Designing a nanobody against a FeoA-like domain

The binder covers a patch where a strand of the target runs beside helices and loops, with hydrophobic side chains in the middle and charged ones around the rim. The target is a ferrous iron transporter FeoA-like domain-containing protein from Sphingomonadales, and the binder is a nanobody (VHH).

Target sequence: MTLDLLPIDQRARIVAVDWNALVPEEARRLRALGLEEGATVSVSHRGVAGGRDPIAIAIGRMTIAVRRAHAIAMEVSPL

Starting nanobody: DVQLVESGGGLVQPGGSLRLSCAASGFVSSLQTMGWFRQAPGKEREFIGAIEVRSGTTYYAVSEKGRFTISRDNSKNTLYLQMNSLRPEDTAVYYCAAAKAILIHFEPSYFDYWGQGTLVTVSS

Predicted starting complex, target first:
């Protein structure tokens, strides 16, 4: 399943990232923050419908706000 | 909660310099990103740049071409915007903003807290 479909507060492991679907600069930042294959993540909240609100991803002690398109590029396996 | 208060706006001649300050107070330990926006009359709010609080990494809008510098004093929880070589088109209300998350996109909707704005006027 993709990260945008993960239930709030469900832990999951990133199993694949479609780096080619992302703007290169944004992909480099996401990878530098540890959002890559093998990372354990959860979704702490989502914005309302309309596609412009962020998805807040918890990874380690960090919270990272990404677009829905970033989350769609990330395949996860629930833990 | 967090409060942001900008200061340092005013009238400046073309070619001049100005430093804006943004004092953060309240639950400032929650902040991960701080940044500057501006809004000229009749325009949408424009991203200027941002800093990641913990790493000190800065990001700038492509259009700013090295005239503006963002810095932060961690001991005072104060964000700065140094503006050099000011032009009449830099006239705008300048806003400080902050977020509890590290941001990949610097859209206004991604910032949790906003200051009241400070007016910068660059007279011809």
């Amino acid at each position: 399943m993709t990260l945008d479909l993960l239930p709030i507060d469900q832990r999951a492991r990133i199993v694949a990232v479609d780096w080619n679907a992302l703007v290169p600069e944004e992909a480099r930042r996401l990878r530098a923050l540890g959002l890559e294959e093998g990372a354990t993540v959860s979704v702490s909240h989502r914005g309302v419908a309309g596609g412009r609100d962020p998805i807040a991803i918890a990874i380690g002690r960090m919270t990272i706000a990404v677009r829905r398109a970033h989350a769609i590029a990330m395949e996860v396996s629930p833990l | 909660d967090v409060q942001l208060v900008e200061s340092g706006g005013g009238l400046v001649q073309p070619g001049g310099s100005l430093r804006l300050s943004c004092a953060a107070s309240g639950f400032v330990s929650s902040l991960q990103t701080m940044g500057w926006f501006r809004q000229a009359p009749g325009k949408e709010r424009e991203f200027i740049g941002a800093i990641e609080v913990r790493s000190g990494t800065t990001y700038y809008a492509v259009s700013e071409k090295g005239r503006f510098t963002i810095s932060r004093d961690n001991s005072k929880n104060t964000l700065y915007l140094q503006m050099n070589s000011l032009r009449p088109e830099d006239t705008a209300v300048y806003y400080c903003a902050a977020a509890k998350a590290i941001l990949i996109h610097f859209e206004p909707s991604y910032f949790d807290y906003w200051g009241q704005g400070t007016l910068v006027t660059v007279s011809s």

Residues are numbered sequentially along each chain, not by an antibody scheme. Every structure and outcome here is a computer model's prediction, and none is a laboratory measurement.

In the starting design, which is the first lead, the binder's CDR3 loop lies along the target strand from Met62 to Val66, while CDR2 approaches the target's Arg29 and Arg61.

1. What happens when Y110F removes a hydroxyl group from CDR3? The design is expected to bind about as well as the current lead, which stays. The binder's Tyr110 rests against the target's Pro54 and Arg67, and phenylalanine keeps both while also reaching Ala65 and Val66. Elsewhere, binder Ile104 loses its backbone hydrogen bond with target Ala65. The hydroxyl appears dispensable.

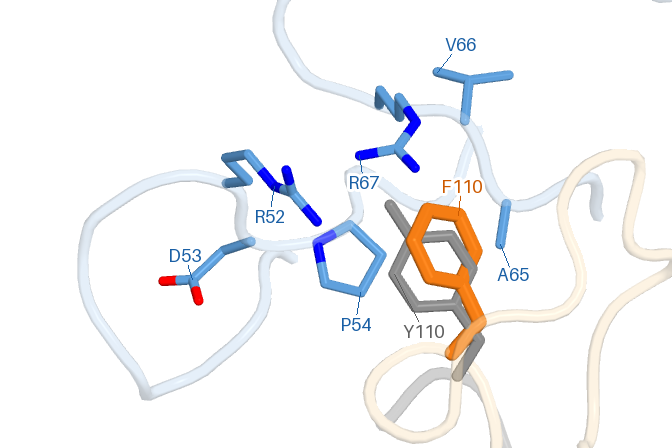
Y110F is shown with the old side chain in gray, the new one in orange and target residues, including Pro54, Ala65, Val66 and Arg67, in blue. Only one of the repeated predictions is pictured each time, with dashes for its possible hydrogen bonds; a bond that most other predictions lack is treated as absent in the text.

2. How does CDR3 respond to H105E, Y110E and D112S together? A weaker binder is expected. In the lead, His105 hydrogen-bonds to target Arg67, Tyr110 lies against Pro54 and Arg67, and Asp112 has no steady partner. The variant cannot be placed reliably on the target. Losing the ring at 110 is a plausible cause, but that substitution is not tested alone.

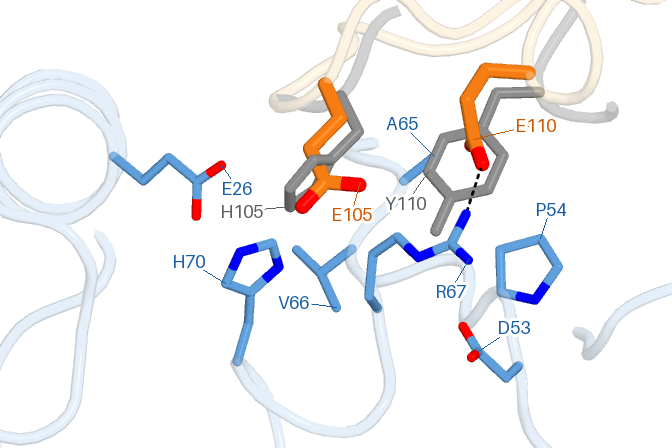
H105E and Y110E are shown near target Glu26, Pro54, Arg67 and His70.

3. What does I104G do by removing a side chain from the middle of CDR3? This design is expected to be a much weaker binder. The binder's Ile104 nestles among the target's Glu26, Arg29, Leu30, Ile64 and His70, and with glycine no dependable binding arrangement emerges. Glycine probably leaves the space between helices and strand empty, and it may loosen the loop too.

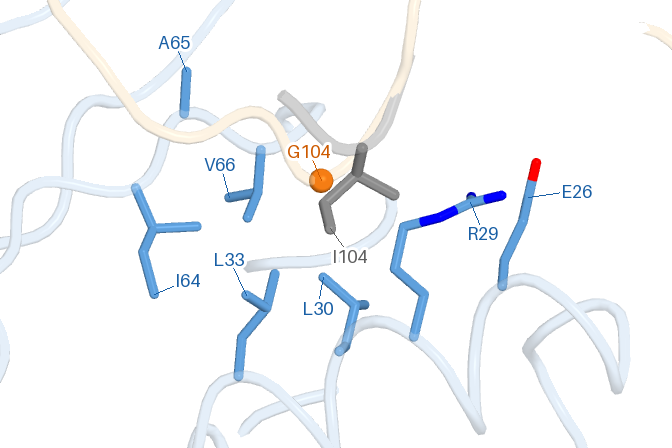
I104G is shown among target Glu26, Arg29, Leu30, Leu33 and Ile64.

4. Does trimming one carbon from CDR3 with I102V matter? Predicted binding is about the same. Like isoleucine, valine touches the target's Leu33 and Ile64 and forms backbone hydrogen bonds with Thr63 and Ala65. Contact with target Met62 goes, as does the backbone bond from binder Ile104 to Ala65. A smaller branched hydrophobic residue seems sufficient, though the lead keeps isoleucine.

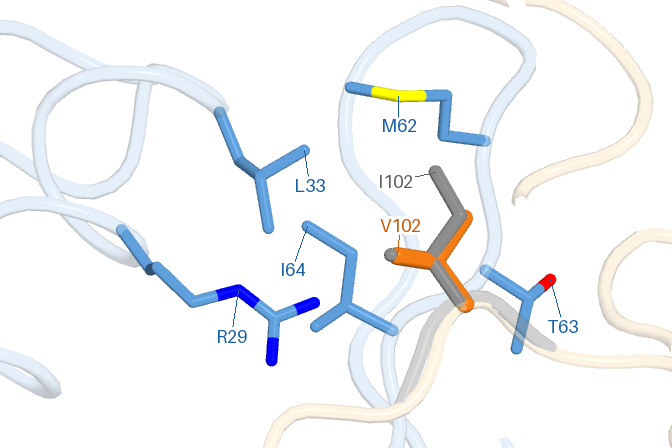
I102V is shown beside target Leu33, Met62, Thr63 and Ile64.

5. What comes of combining I102Y, F106E and Y110E in CDR3? The expectation is a much weaker binder, and its position on the target is uncertain. Tyrosine may be too bulky for the space beside target Leu33 and Ile64. The glutamates also replace rings that lie against the target's Arg29 (binder Phe106) and its Pro54 and Arg67 (binder Tyr110). Any of these changes could contribute.

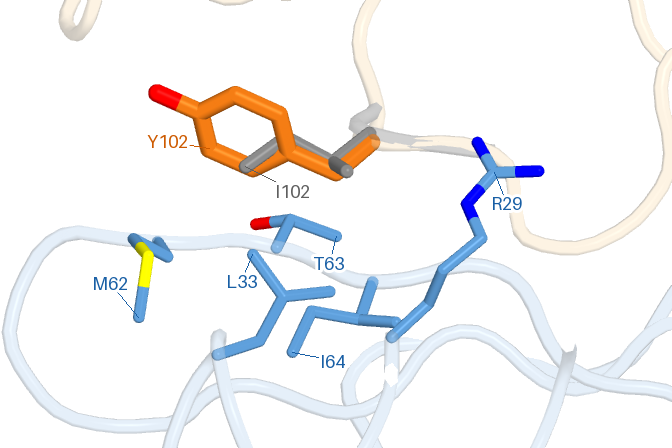
I102Y is shown with target Arg29, Leu33, Met62 and Ile64.

6. How does H105E fare alone? It is expected to bind comparably to the current lead and is not kept. Glutamate exchanges histidine's hydrogen bond to target Arg67 for a salt bridge and touches His70, but it also sits near the target's negative Glu26. Attraction and repulsion may roughly cancel. This substitution by itself therefore does not account for design 2.

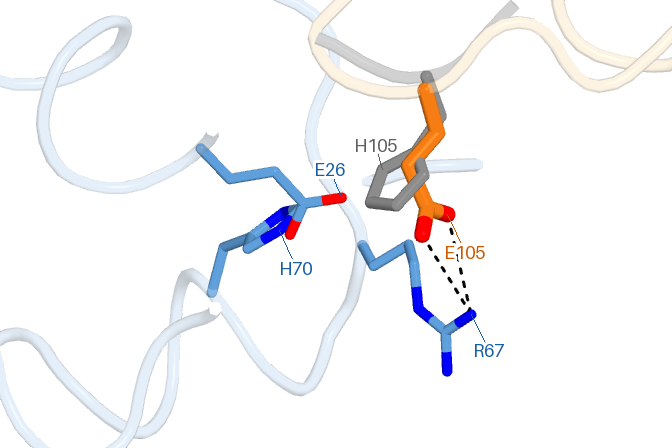
H105E is shown with target Glu26, Arg67 and His70.

7. What if A101G takes a methyl group out of CDR3? The design is expected to be a weaker binder. The binder's Ala101 sits against Thr63, Ile64 and Ala65 of the target strand, whereas the glycine variant has no trustworthy placement. Lost packing or a more flexible backbone could explain this.

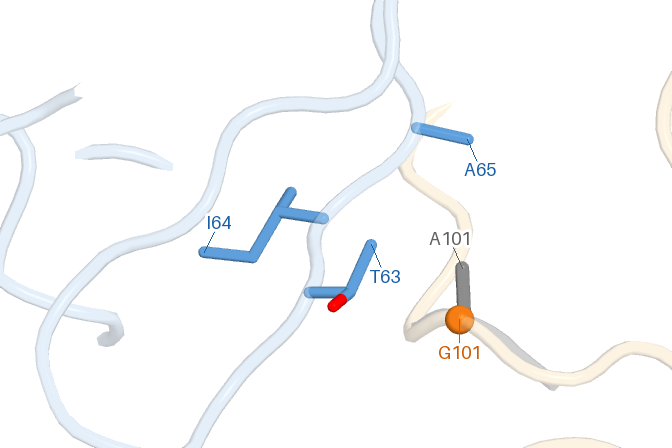
A101G is shown against target Thr63, Ile64 and Ala65.

8. What is the effect of Y59R, which adds a positive charge to CDR2? Expected binding hardly moves, and the lead stands. Tyrosine hydrogen-bonds to target Arg29 and leans on it, while arginine keeps only the packing and brings a like charge close. Binder His105 gains contact with target Glu26, and binder Ile104 loses His70 and its backbone bond to Ala65. The contacts do not clearly explain why the charge is tolerated.

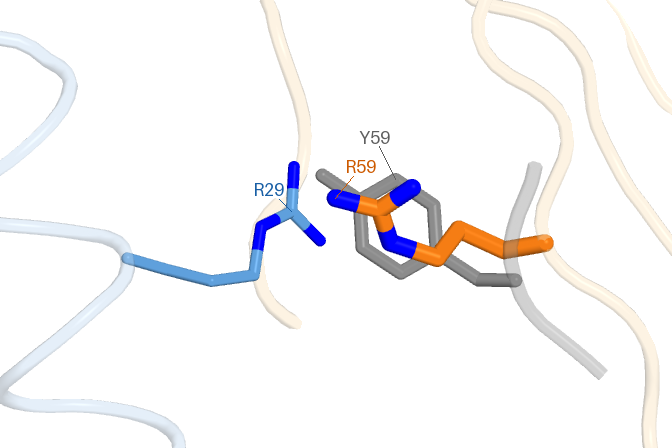
Y59R is shown next to target Arg29.

9. How does a long, positive side chain do in CDR3, with A101K? A weaker binder is predicted. Alanine's fit against target Thr63, Ile64 and Ala65 gives way to a complex that cannot be modelled with confidence. Lysine's length or charge may suit this spot poorly, but this design cannot separate the two.

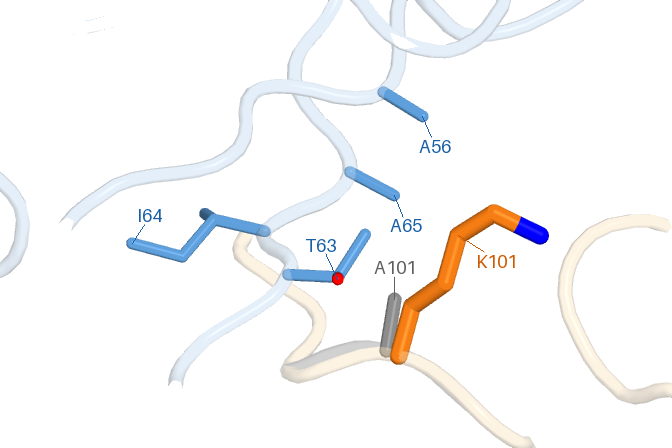
A101K is shown near target Ala56, Thr63, Ile64 and Ala65.

10. What follows when I102P puts proline into CDR3? This is expected to be a much weaker binder, with no reliable docking position. The binder's Ile102 pairs its backbone with target Thr63 and Ala65 while its side chain meets Leu33, Met62 and Ile64. Proline lacks an amide hydrogen and restricts the backbone. Since valine is tolerated, disrupted strand pairing is a likely explanation.

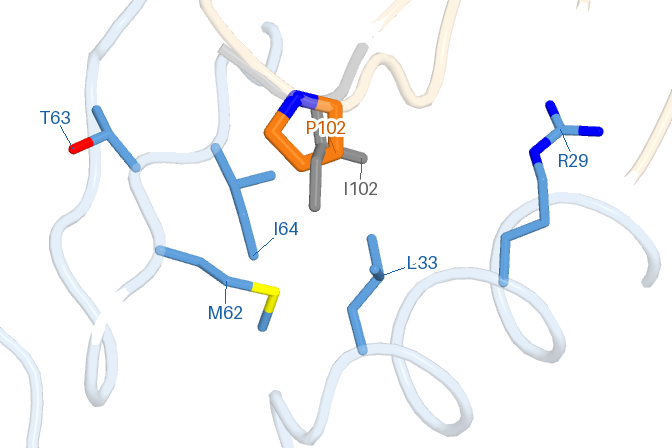
I102P is shown beside target Leu33, Met62, Thr63 and Ile64.

11. Does removing a positive charge from CDR2 with R54L change anything? The design is expected to be a similar binder and is set aside. The binder's Arg54 lies near the target's Arg61, and leucine removes that pairing of like charges without finding a steady contact of its own. Binder Ile104 also loses its backbone bond to target Ala65. The repulsion may cost little to begin with.

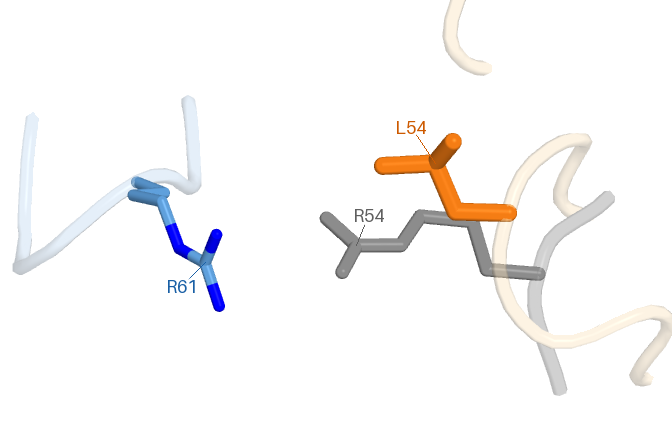
R54L is shown with target Arg61.

12. Where do H105E, F106L and Y110F together leave the design? Its predicted binding is level with the current lead, so none is carried forward. Binder Glu105 again forms a salt bridge with target Arg67 close to Glu26, and Phe110 again spreads onto target Ala65 and Val66. Leucine at 106 gives up phenylalanine's contact with target Arg29, suggesting that this contact is dispensable, at least in this combination.

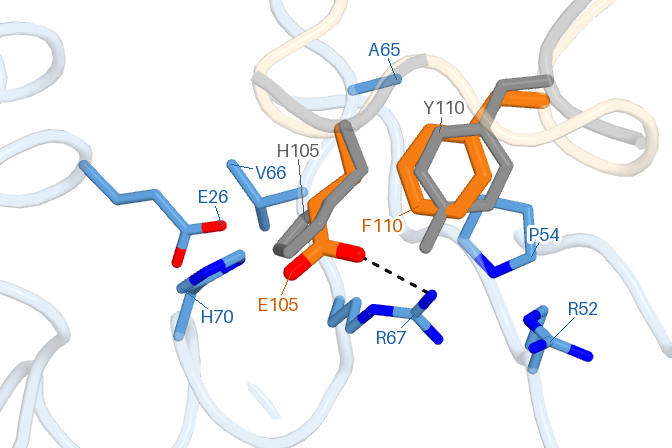
Y110F and H105E are shown with target Glu26, Pro54, Val66, Arg67 and His70.

13. What about a small, neutral, polar residue in CDR3, with H105T? This design is expected to be a stronger binder and becomes the current lead. Threonine still rests against target Arg67 but hydrogen-bonds to Glu26, where histidine bonds to Arg67. A hydroxyl can donate or accept hydrogen bonds, so it may suit a site between opposite charges, with less bulk than histidine and without glutamate's repulsion.

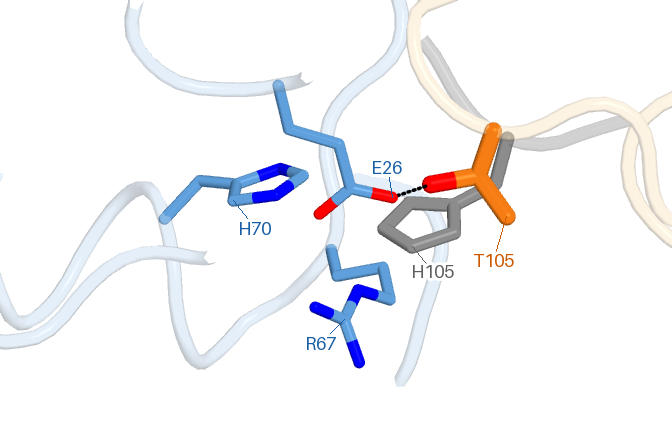
H105T is shown with target Glu26, Arg67 and His70.

14. How does A101G behave now that Thr105 is in place? Once more, a weaker binder is expected. Alanine lies against target Thr63, Ile64 and Ala65, whereas glycine only grazes Thr63. This supports the idea that position 101 needs a side chain to stay seated on the strand.

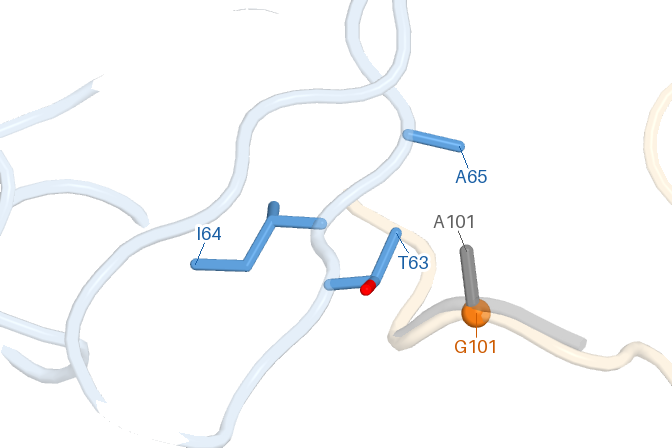
A101G is shown beside target Thr63, Ile64 and Ala65.

15. And if A101E places a negative charge at the same position? Binding is expected to be about equal, and the lead keeps alanine. Glutamate preserves the packing against target Thr63, Ile64 and Ala65, so a longer side chain can fit. Lysine's result may therefore reflect its positive charge or particular shape more than size alone.

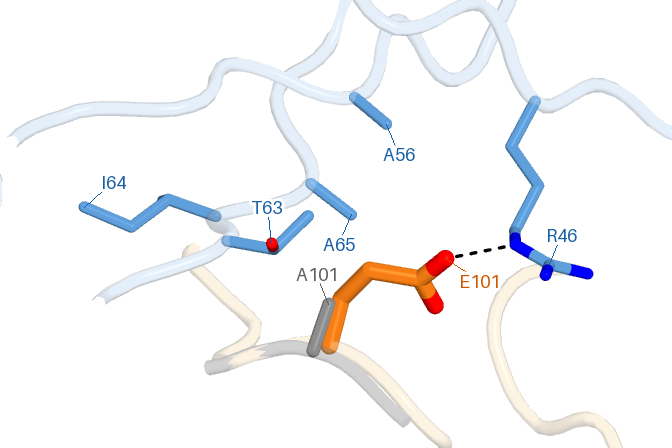
A101E is shown with target Arg46, Ala56, Thr63, Ile64 and Ala65.

16. What results from Y59R in CDR2 along with S109H and Y110F in CDR3? The design is expected to be a much stronger binder, and all three substitutions pass into the current lead. Where binder Ser109 has no steady contact, histidine reaches far enough to hydrogen-bond to Asp53 in a target loop. Phe110 adds packing against target Ala65 and Val66, and Arg59, like the tyrosine it replaces, leans on target Arg29 despite their shared charge. The binder's unchanged Glu107 gains a salt bridge with target Arg67, while Thr105 loses its bond to Glu26. Y59R and Y110F each make little difference to the starting design, so His109 is a tempting explanation, but it is never tested alone and the gain belongs to the combination.

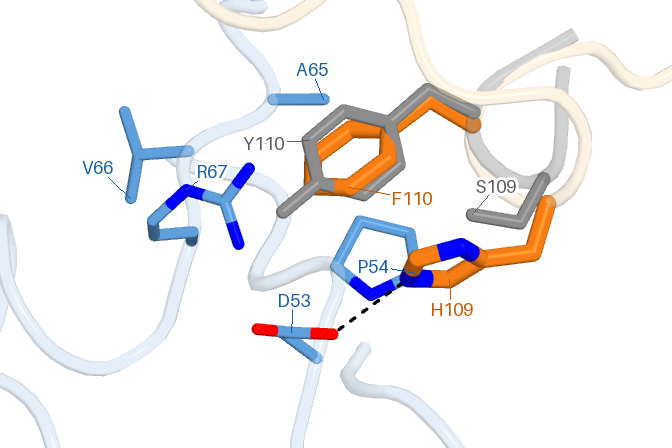
Y110F and S109H are shown with target Asp53, Pro54, Ala65, Val66 and Arg67.

17. How do I104E, H109W and F110A in CDR3 affect this lead? A much weaker binder is expected, and they are not kept. The variant has no convincing placement, so explanations rest on the old contacts. Glutamate would bring a charge against the target's hydrophobic Leu30 and Ile64, close to Glu26. Tryptophan may not reproduce the bond to target Asp53, and alanine lacks the ring that covers Pro54. Their separate effects are unknown.

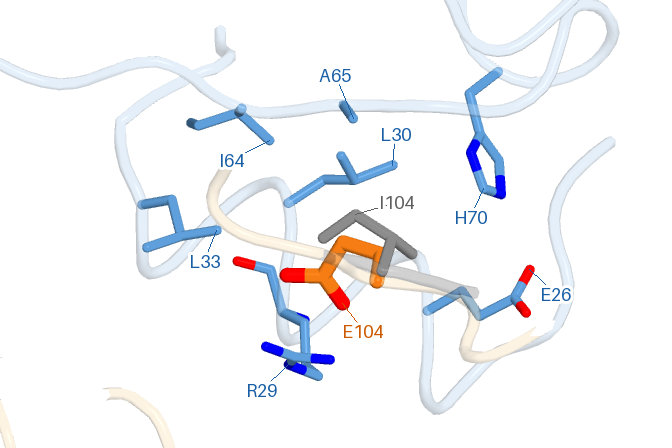
I104E, laid onto the earlier design's pose, is shown among target Glu26, Arg29, Leu30, Ile64 and His70.

The best design overall is design 16, which carries Y59R, H105T, S109H and Y110F. It is expected to be a much stronger binder than the start, and its interface is predicted with moderate confidence.

Final nanobody: DVQLVESGGGLVQPGGSLRLSCAASGFVSSLQTMGWFRQAPGKEREFIGAIEVRSGTTRYAVSEKGRFTISRDNSKNTLYLQMNSLRPEDTAVYYCAAAKAILITFEPHFFDYWGQGTLVTVSS

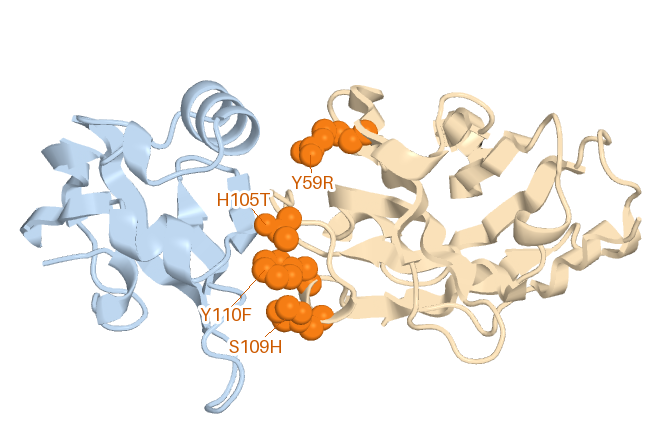
The whole final complex is shown with the target in pale blue, the binder in pale orange and the side chains that differ from the start as orange spheres.

Against this target, the predictions favor a CDR3 that pairs with the target strand and fills the hydrophobic space beside it. Binder position 104 suits isoleucine, set between Leu30 and Ile64 of the target. Position 102 suits isoleucine or valine, with a backbone free to bond to target Thr63 and Ala65. Position 101 needs a side chain that lies against the strand, as alanine and glutamate do, and position 110 suits an aromatic ring over target Pro54 and Arg67.

Around this core, the predictions favor polar partners for the target's charges: Thr105 between target Glu26 and Arg67 and, in the best combination, His109 facing Asp53. The binder's Glu52 and Glu107 form salt bridges with target Arg29 and Arg67 respectively, though neither is varied. Binder positions 54, 59 and perhaps 106 are more forgiving. The substitutions to avoid are glycine at 101 or 104, lysine at 101 and proline at 102. Tyrosine at 102, glutamate at 104 and loss of the ring at 110 also deserve caution, although the evidence against them comes only from combined substitutions.